Designing a nanobody against a bacterial antitoxin

The target is the antidote component of a bacterial toxin-antitoxin system. The surface that the nanobody covers is built from helices and neighboring loops, with aliphatic and aromatic side chains lying among charged ones.

Target sequence: MTDWQDRISIDPNVCHGRPCIKGTRIWVSLIVDNLAEGISEQELLAAYPQLTIEDIRAALAYAAEMTRERIIPIPAKATGA

Starting nanobody: QVQLVESGGGLVQAGGSLRLSCAASESILYLFSVGWFRQAPGPEREFVATIRILGGRTYYRNSVKGRFTISRDNAKNTVYLQMNNMKPEDTAVYYCAATNTSRYDDPAAYVYWGQGTQVTVSS

All structures and outcomes here are computed predictions, and real binding may differ. Numbering is sequential along each chain, with no antibody scheme.

In the starting binder's CDR1, Glu26 forms a salt bridge with target Arg25, and Leu29 makes a backbone hydrogen bond to target Tyr48. Tyr30 rests on target Ile26 and Tyr48 and hydrogen-bonds to target Gln50, while Phe32 covers target Leu30, Asp33, Asn34 and Glu37. In CDR2, Arg52 pairs with target Glu37, and Leu54 lies against target Asn34, Ile39 and Ala47. In CDR3, Asn100 meets target Trp27. Each trial changes the binder and is compared with the best design so far.

Trial 1. Asparagine in place of Arg52, threonine in place of Gly55 and leucine in place of Asn100 are predicted to be deleterious. Thr55 settles against target Ile39, and Leu100 stays on target Trp27 while adding a backbone hydrogen bond to target Ser29. Position 52 trades its salt bridge with target Glu37 for a hydrogen bond, which may be costly even though binder Arg57 takes up the pairing.

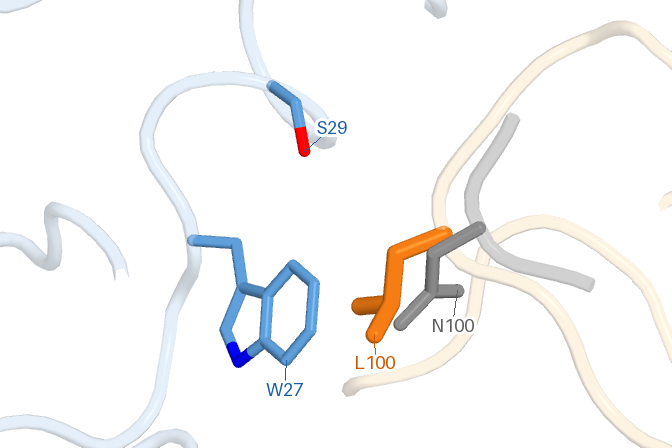
Leucine (orange) in place of Asn100 (gray), with target Trp27 and Ser29 in blue. Each close-up shows one of several predicted models, with close polar atoms joined by dashes; the text follows the consensus of the predictions, so the two can differ.

Trial 2. With proline in place of Phe32 and asparagine in place of Arg57, the nanobody is less likely to bind, by the model. Its placement is uncertain, so new contacts cannot be read. Proline removes a broad contact with the target helix and may distort CDR1; Arg57 had only grazed target Glu37.

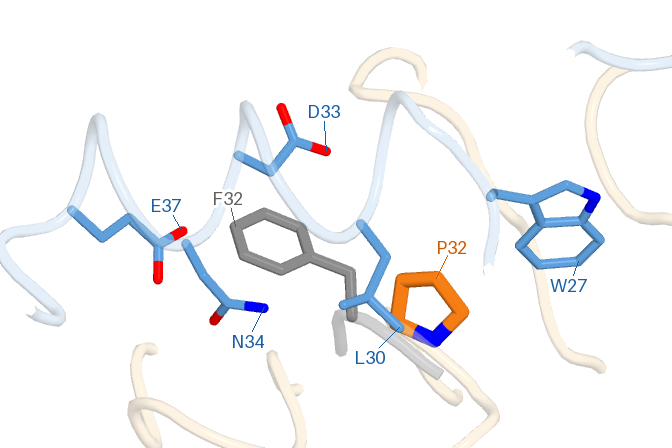
Proline in place of Phe32, near target Leu30, Asp33, Asn34 and Glu37.

Trial 3. Valine in place of Tyr30, aspartate in place of Leu31 and tryptophan in place of Ser102 give a large predicted loss. No reliable complex emerges. Leu31 and Ser102 had made only glancing contacts, so losing the ring against target Ile26 and Tyr48 is a plausible cause, though the added charge or bulk could also matter.

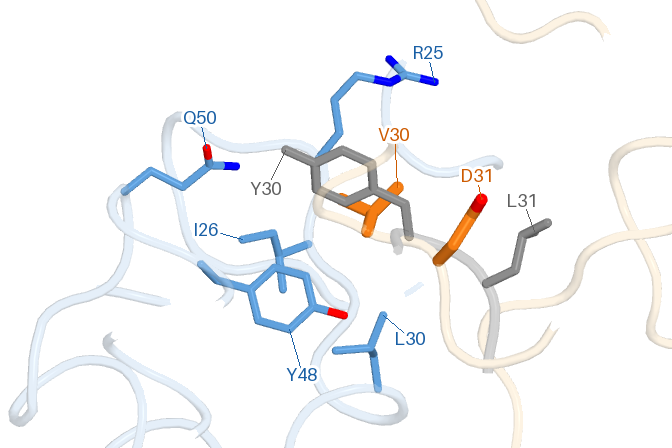
Valine in place of Tyr30 and aspartate in place of Leu31, near target Ile26, Leu30 and Tyr48.

Trial 4. Lysine in place of Arg52, arginine in place of Gly55 and leucine in place of Asn100 bring a predicted loss. The model cannot place this variant with confidence. Lysine retains the charge that paired with target Glu37, but a long arginine may fit poorly where glycine approached target Ile39.

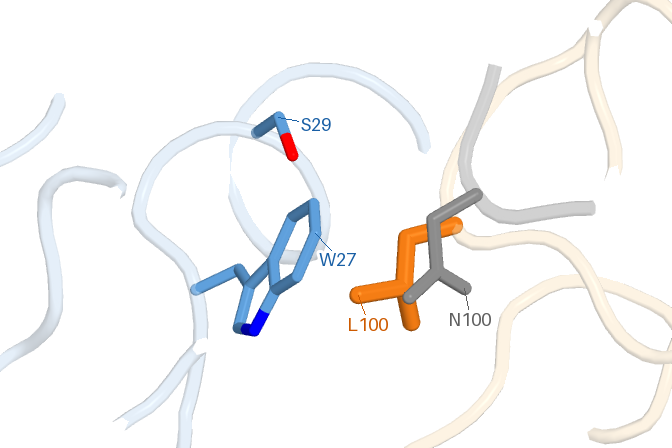
Leucine in place of Asn100, beside target Trp27 and Ser29.

Trial 5. Phenylalanine in place of Tyr30, valine in place of Leu31 and leucine in place of Phe32 are predicted to be neutral and are not kept. Phe30 loses the hydrogen bond to target Gln50 and lies on target Arg25 and Ile26. Leu32 covers just target Leu30 and Asp33, while binder Leu29 gains packing against target Tyr48. The exchanges appear to balance.

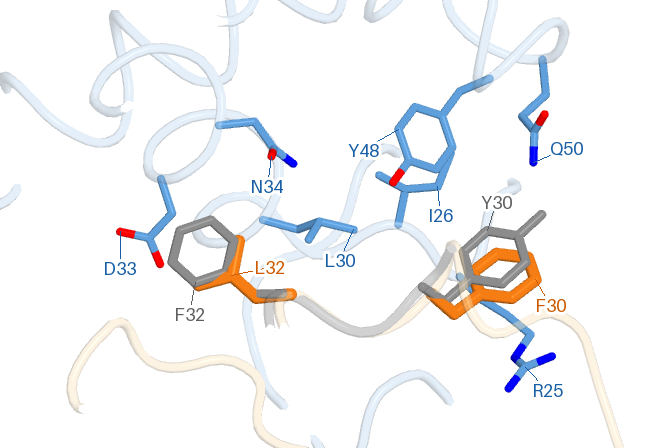
Phenylalanine in place of Tyr30 and leucine in place of Phe32, with target Arg25, Ile26, Leu30 and Asp33.

Trial 6. Phenylalanine in place of Tyr30 and tyrosine in place of Arg103 are predicted to be beneficial, and both are carried forward. Lacking its hydroxyl, the ring leaves target Ile26, Tyr48 and Gln50 for target Arg25. Binder Leu29 switches its backbone hydrogen bond to target Gln50, Leu31 forms one to target Tyr48, and Arg52 hydrogen-bonds to target Asn34, although Phe32 and Leu54 lose some packing. Position 103 has no stable contact before or after, but its contribution cannot be excluded.

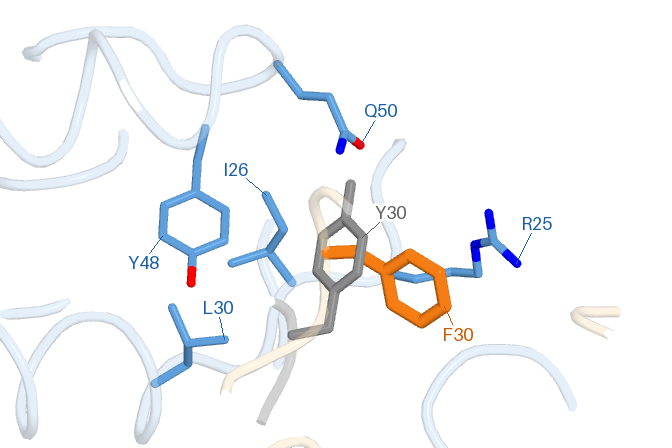
Phenylalanine in place of Tyr30, among target Arg25, Ile26, Tyr48 and Gln50.

Trial 7. Alanine in place of Ser27 and phenylalanine in place of Leu29 make binding much less likely, by the model. Ser27 had brushed target Arg25, and Leu29 had fitted against target Pro49. A rigid ring may be too bulky there, though no trustworthy pose is available to check.

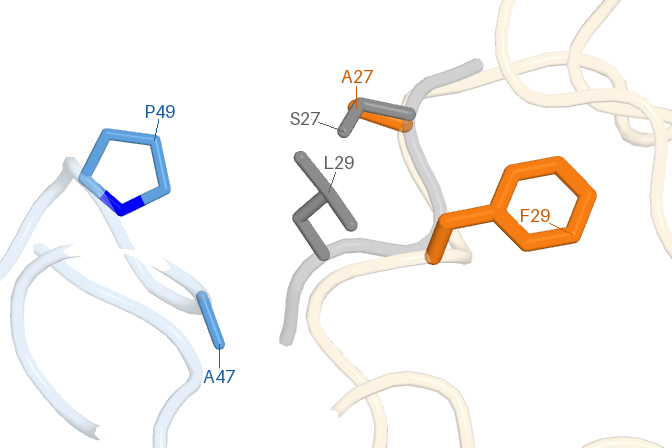
Phenylalanine in place of Leu29 and alanine in place of Ser27, overlaid on the earlier pose near target Ala47 and Pro49.

Trial 8. Leucine in place of Phe30, arginine in place of Leu54 and glycine in place of Ser102 are predicted to be strongly deleterious. The pose is unresolved. Leu54 had nestled among target Ile39, Leu44, Ala47 and Tyr48, a hydrophobic patch probably unsuited to a charge. The ring on target Arg25 and the serine hydroxyl near target Asp33 also disappear.

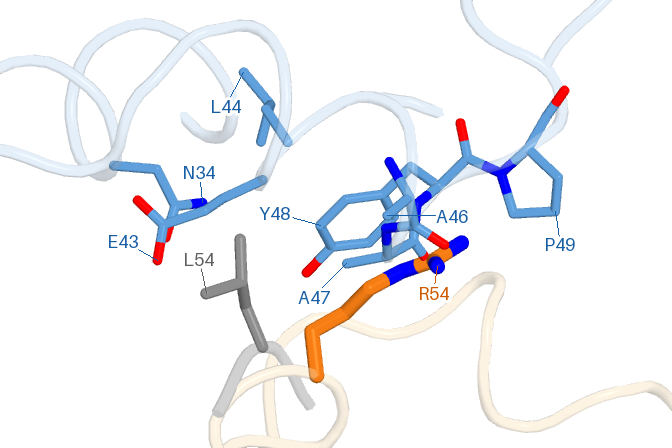
Arginine in place of Leu54, overlaid on the earlier pose near target Leu44, Ala47 and Tyr48.

Trial 9. Phenylalanine in place of Leu31, leucine in place of Phe32 and threonine in place of Ser102 yield a predicted gain and are kept. Leu32 preserves contact with target Leu30 and Asp33, while positions 31 and 102 give up hydrogen bonds. The benefit may come from CDR1 reseating: Leu29 packs against target Tyr48 and regains its backbone bond there, and Phe30 reaches target Ile26.

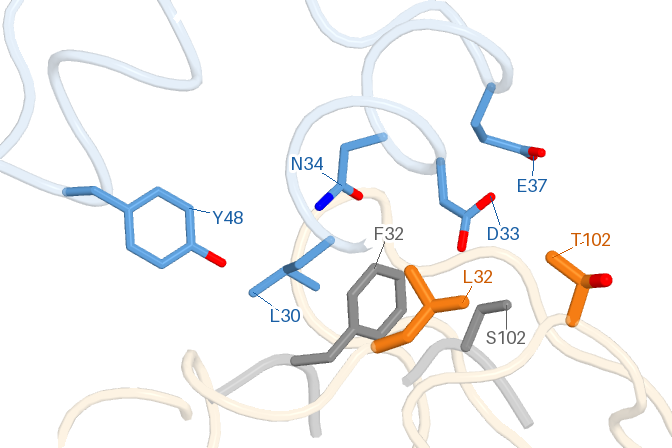
Leucine in place of Phe32 and threonine in place of Ser102, with target Leu30, Asp33 and Asn34.

Trial 10. With tyrosine in place of Phe30, phenylalanine in place of Leu32 and tyrosine in place of Gly55, the model predicts a loss. Phe32 extends to target Asn34 and Glu37, and Tyr55 covers target Glu37, Gly38 and Ile39. However, Tyr30 leaves target Ile26 and binder Arg57 loses packing on target Glu37, so the added rings may displace more useful contacts.

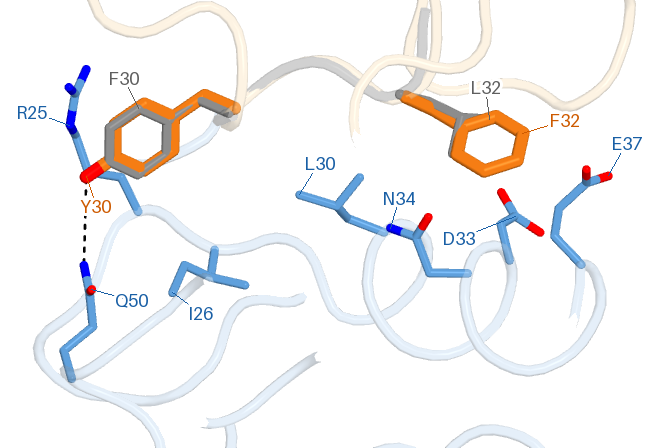
Phenylalanine in place of Leu32 and tyrosine in place of Phe30, with target Arg25, Ile26, Asp33 and Glu37.

Trial 11. Arginine in place of Leu29, tyrosine in place of Phe30 and leucine in place of Arg57 are predicted to be deleterious. Arg29 maintains the contacts with target Tyr48, and Tyr30 exchanges packing on target Arg25 for a hydrogen bond to target Gln50. Leu57 still touches target Glu37 but cannot form arginine's salt bridge, a likely cost.

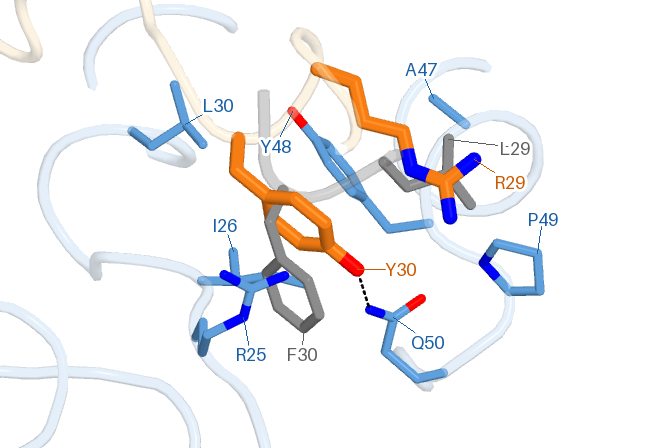
Tyrosine in place of Phe30 and arginine in place of Leu29, near target Arg25, Ile26, Tyr48 and Gln50.

Trial 12. Methionine in place of Leu29, glutamate in place of Ala109 and leucine in place of Val111 make binding more likely, by the model, and all are retained. Met29 holds target Tyr48 as leucine did, and position 109 still has no lasting contact. Leu111 reaches target Trp27, which the shorter valine did not, and this hydrophobic contact plausibly contributes.

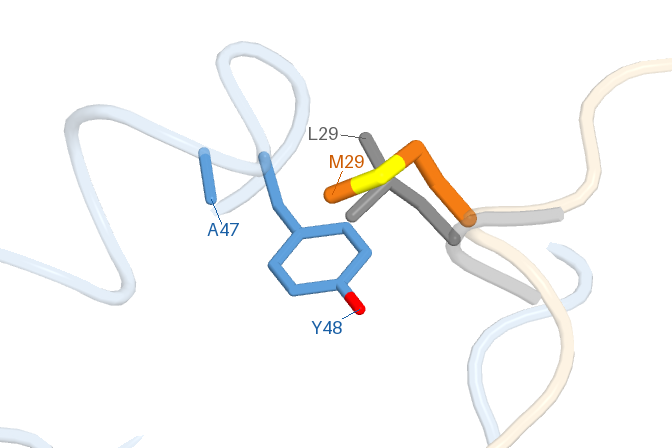
Methionine in place of Leu29, beside target Ala47 and Tyr48.

Trial 13. Tyrosine in place of Phe31, lysine in place of Arg52 and phenylalanine in place of Tyr112 produce a predicted loss. Position 31 remains peripheral, and Lys52 preserves the salt bridge to target Glu37. Phe112 stays against target His16 but loses the hydrogen bond, suggesting that the tyrosine hydroxyl is useful.

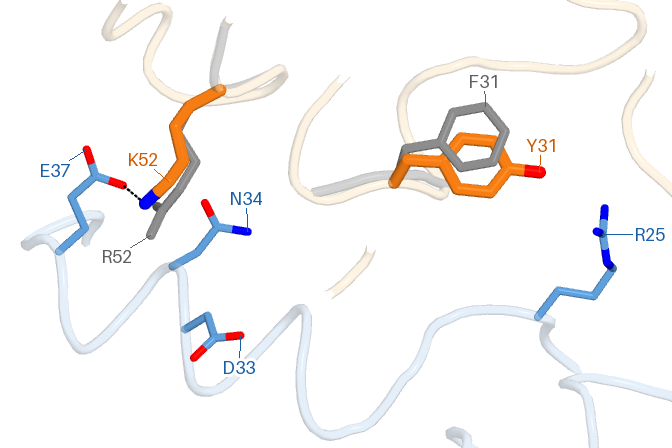
Lysine in place of Arg52 and tyrosine in place of Phe31, with target Arg25, Asn34 and Glu37.

Trial 14. Tyrosine in place of Arg52, asparagine in place of Arg57 and threonine in place of Asn100 are predicted to be strongly deleterious. Thr100 keeps the contact with target Trp27. Tyr52 touches target Glu37 and Asn57 hydrogen-bonds to it, but both salt bridges are gone. Neutral partners appear to be poor substitutes around this carboxylate.

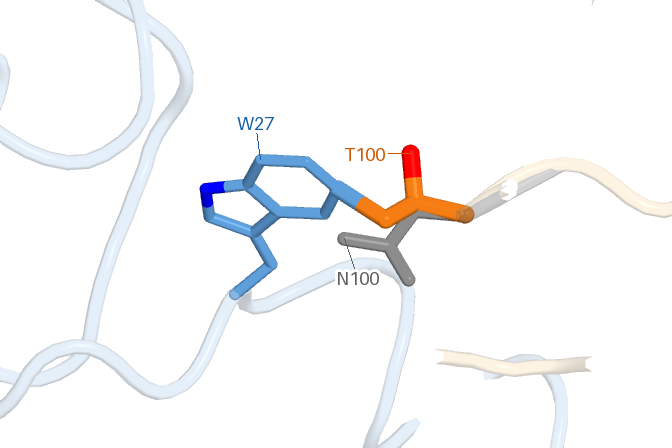
Threonine in place of Asn100 beside target Trp27, with the old binder overlaid on the new pose.

Trial 15. Valine in place of Leu54 and glutamine in place of Tyr112 leave predicted binding about the same and are not adopted. Val54 remains on the hydrophobic patch, touching target Ile39 and Tyr48, while Gln112 lets go of target His16. New packing of binder Met29 against target Ala47 may compensate, or the histidine contact may be dispensable.

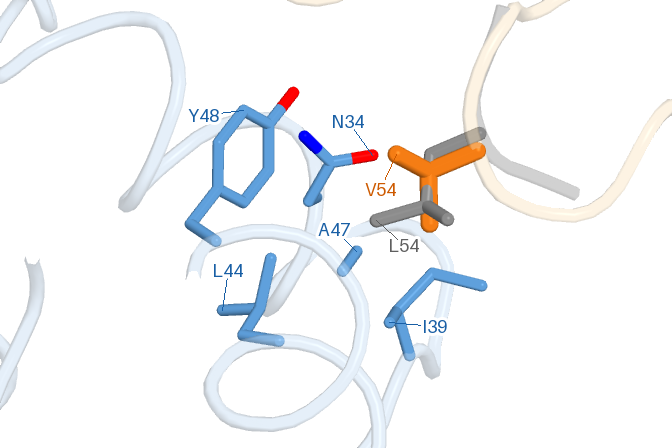
Valine in place of Leu54, among target Asn34, Ile39, Ala47 and Tyr48.

Trial 16. With isoleucine in place of Glu26, tyrosine in place of Phe30 and arginine in place of Leu54, the nanobody is far less likely to bind, by the model. Its new contacts are uncertain. Isoleucine cannot form the salt bridge to target Arg25, and arginine again brings charge to the hydrophobic patch; either could be responsible.

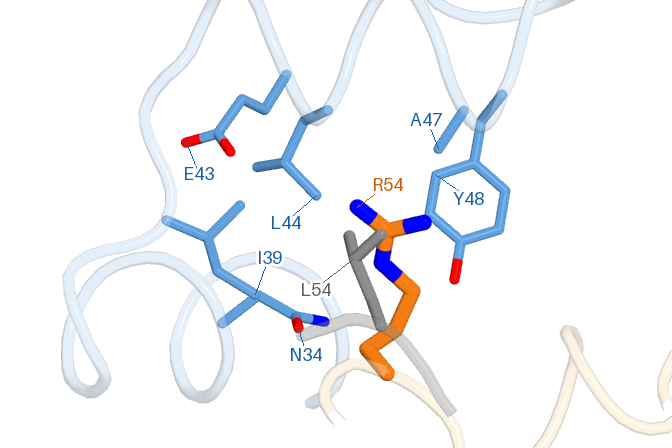
Arginine in place of Leu54, near target Ile39, Leu44, Ala47 and Tyr48.

Trial 17. Glutamine in place of Phe30, glycine in place of Leu32 and asparagine in place of Arg57 cause a large predicted loss. All three now merely skim the surface. Losing the packing on target Arg25, Ile26, Leu30 and Asp33, along with a salt bridge to target Glu37, probably accounts for it.

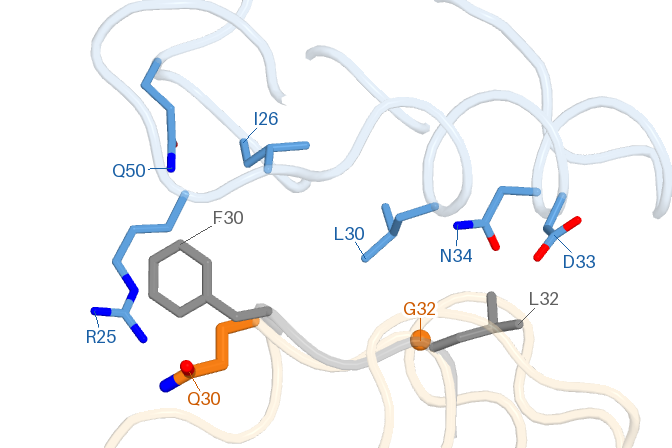
Glutamine in place of Phe30 and glycine in place of Leu32, with target Arg25, Ile26, Leu30 and Asp33.

Trial 18. Leucine in place of Met29, leucine in place of Phe31 and alanine in place of Glu109 are predicted to be deleterious. Leu29 keeps the backbone bond to target Tyr48 but loses the packing, while contacts at the other two positions stay minimal. Leucine did pack there alongside Phe31 in trial 9, so that neighbor may help shape the loop.

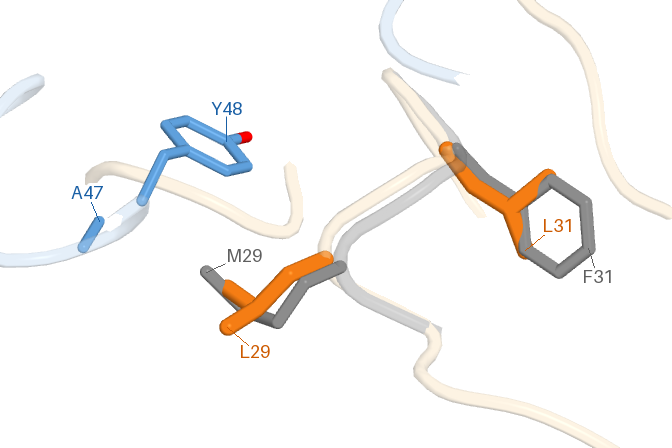
Leucine in place of both Met29 and Phe31, with target Ala47 and Tyr48.

The best design overall comes from trial 12 and includes the changes from trials 6 and 9. It differs from the start by Met29, Phe30, Phe31, Leu32, Thr102, Tyr103, Glu109 and Leu111, with a large predicted gain and a confidently modelled interface.

Final nanobody: QVQLVESGGGLVQAGGSLRLSCAASESIMFFLSVGWFRQAPGPEREFVATIRILGGRTYYRNSVKGRFTISRDNAKNTVYLQMNNMKPEDTAVYYCAATNTTYYDDPAEYLYWGQGTQVTVSS

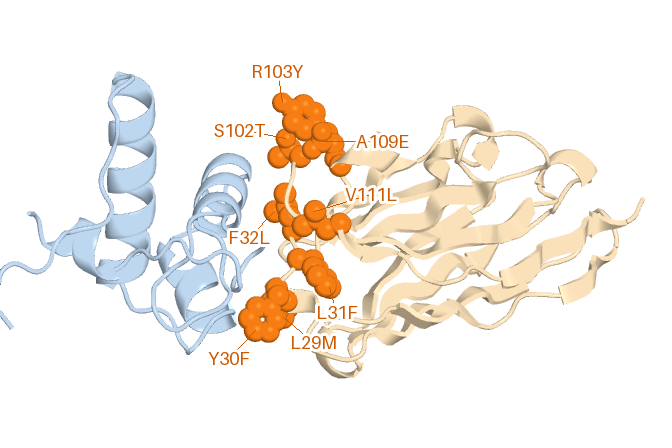
The final complex, with the target pale blue, the binder pale orange and side chains that differ from the start as orange spheres.

Against this target, the predictions favor hydrophobic packing flanked by complementary charges. In the binder's CDR1, that means an acid at 26 for target Arg25, methionine at 29 on target Tyr48, phenylalanine at 30 on target Arg25 and Ile26, and leucine at 32 on target Leu30 and Asp33. In CDR2, they favor arginines at 52 and 57 around target Glu37 and an aliphatic residue at 54 by target Ile39. CDR3 adds Asn100 and Leu111 on target Trp27, Thr102 on target Asp33 and, perhaps less critically, Tyr112 on target His16. Since changes always came in groups, individual preferences remain inferences, but the predictions argue against neutralizing 52 or 57, placing arginine at 54, removing the ring at 30, or putting proline or glycine at 32.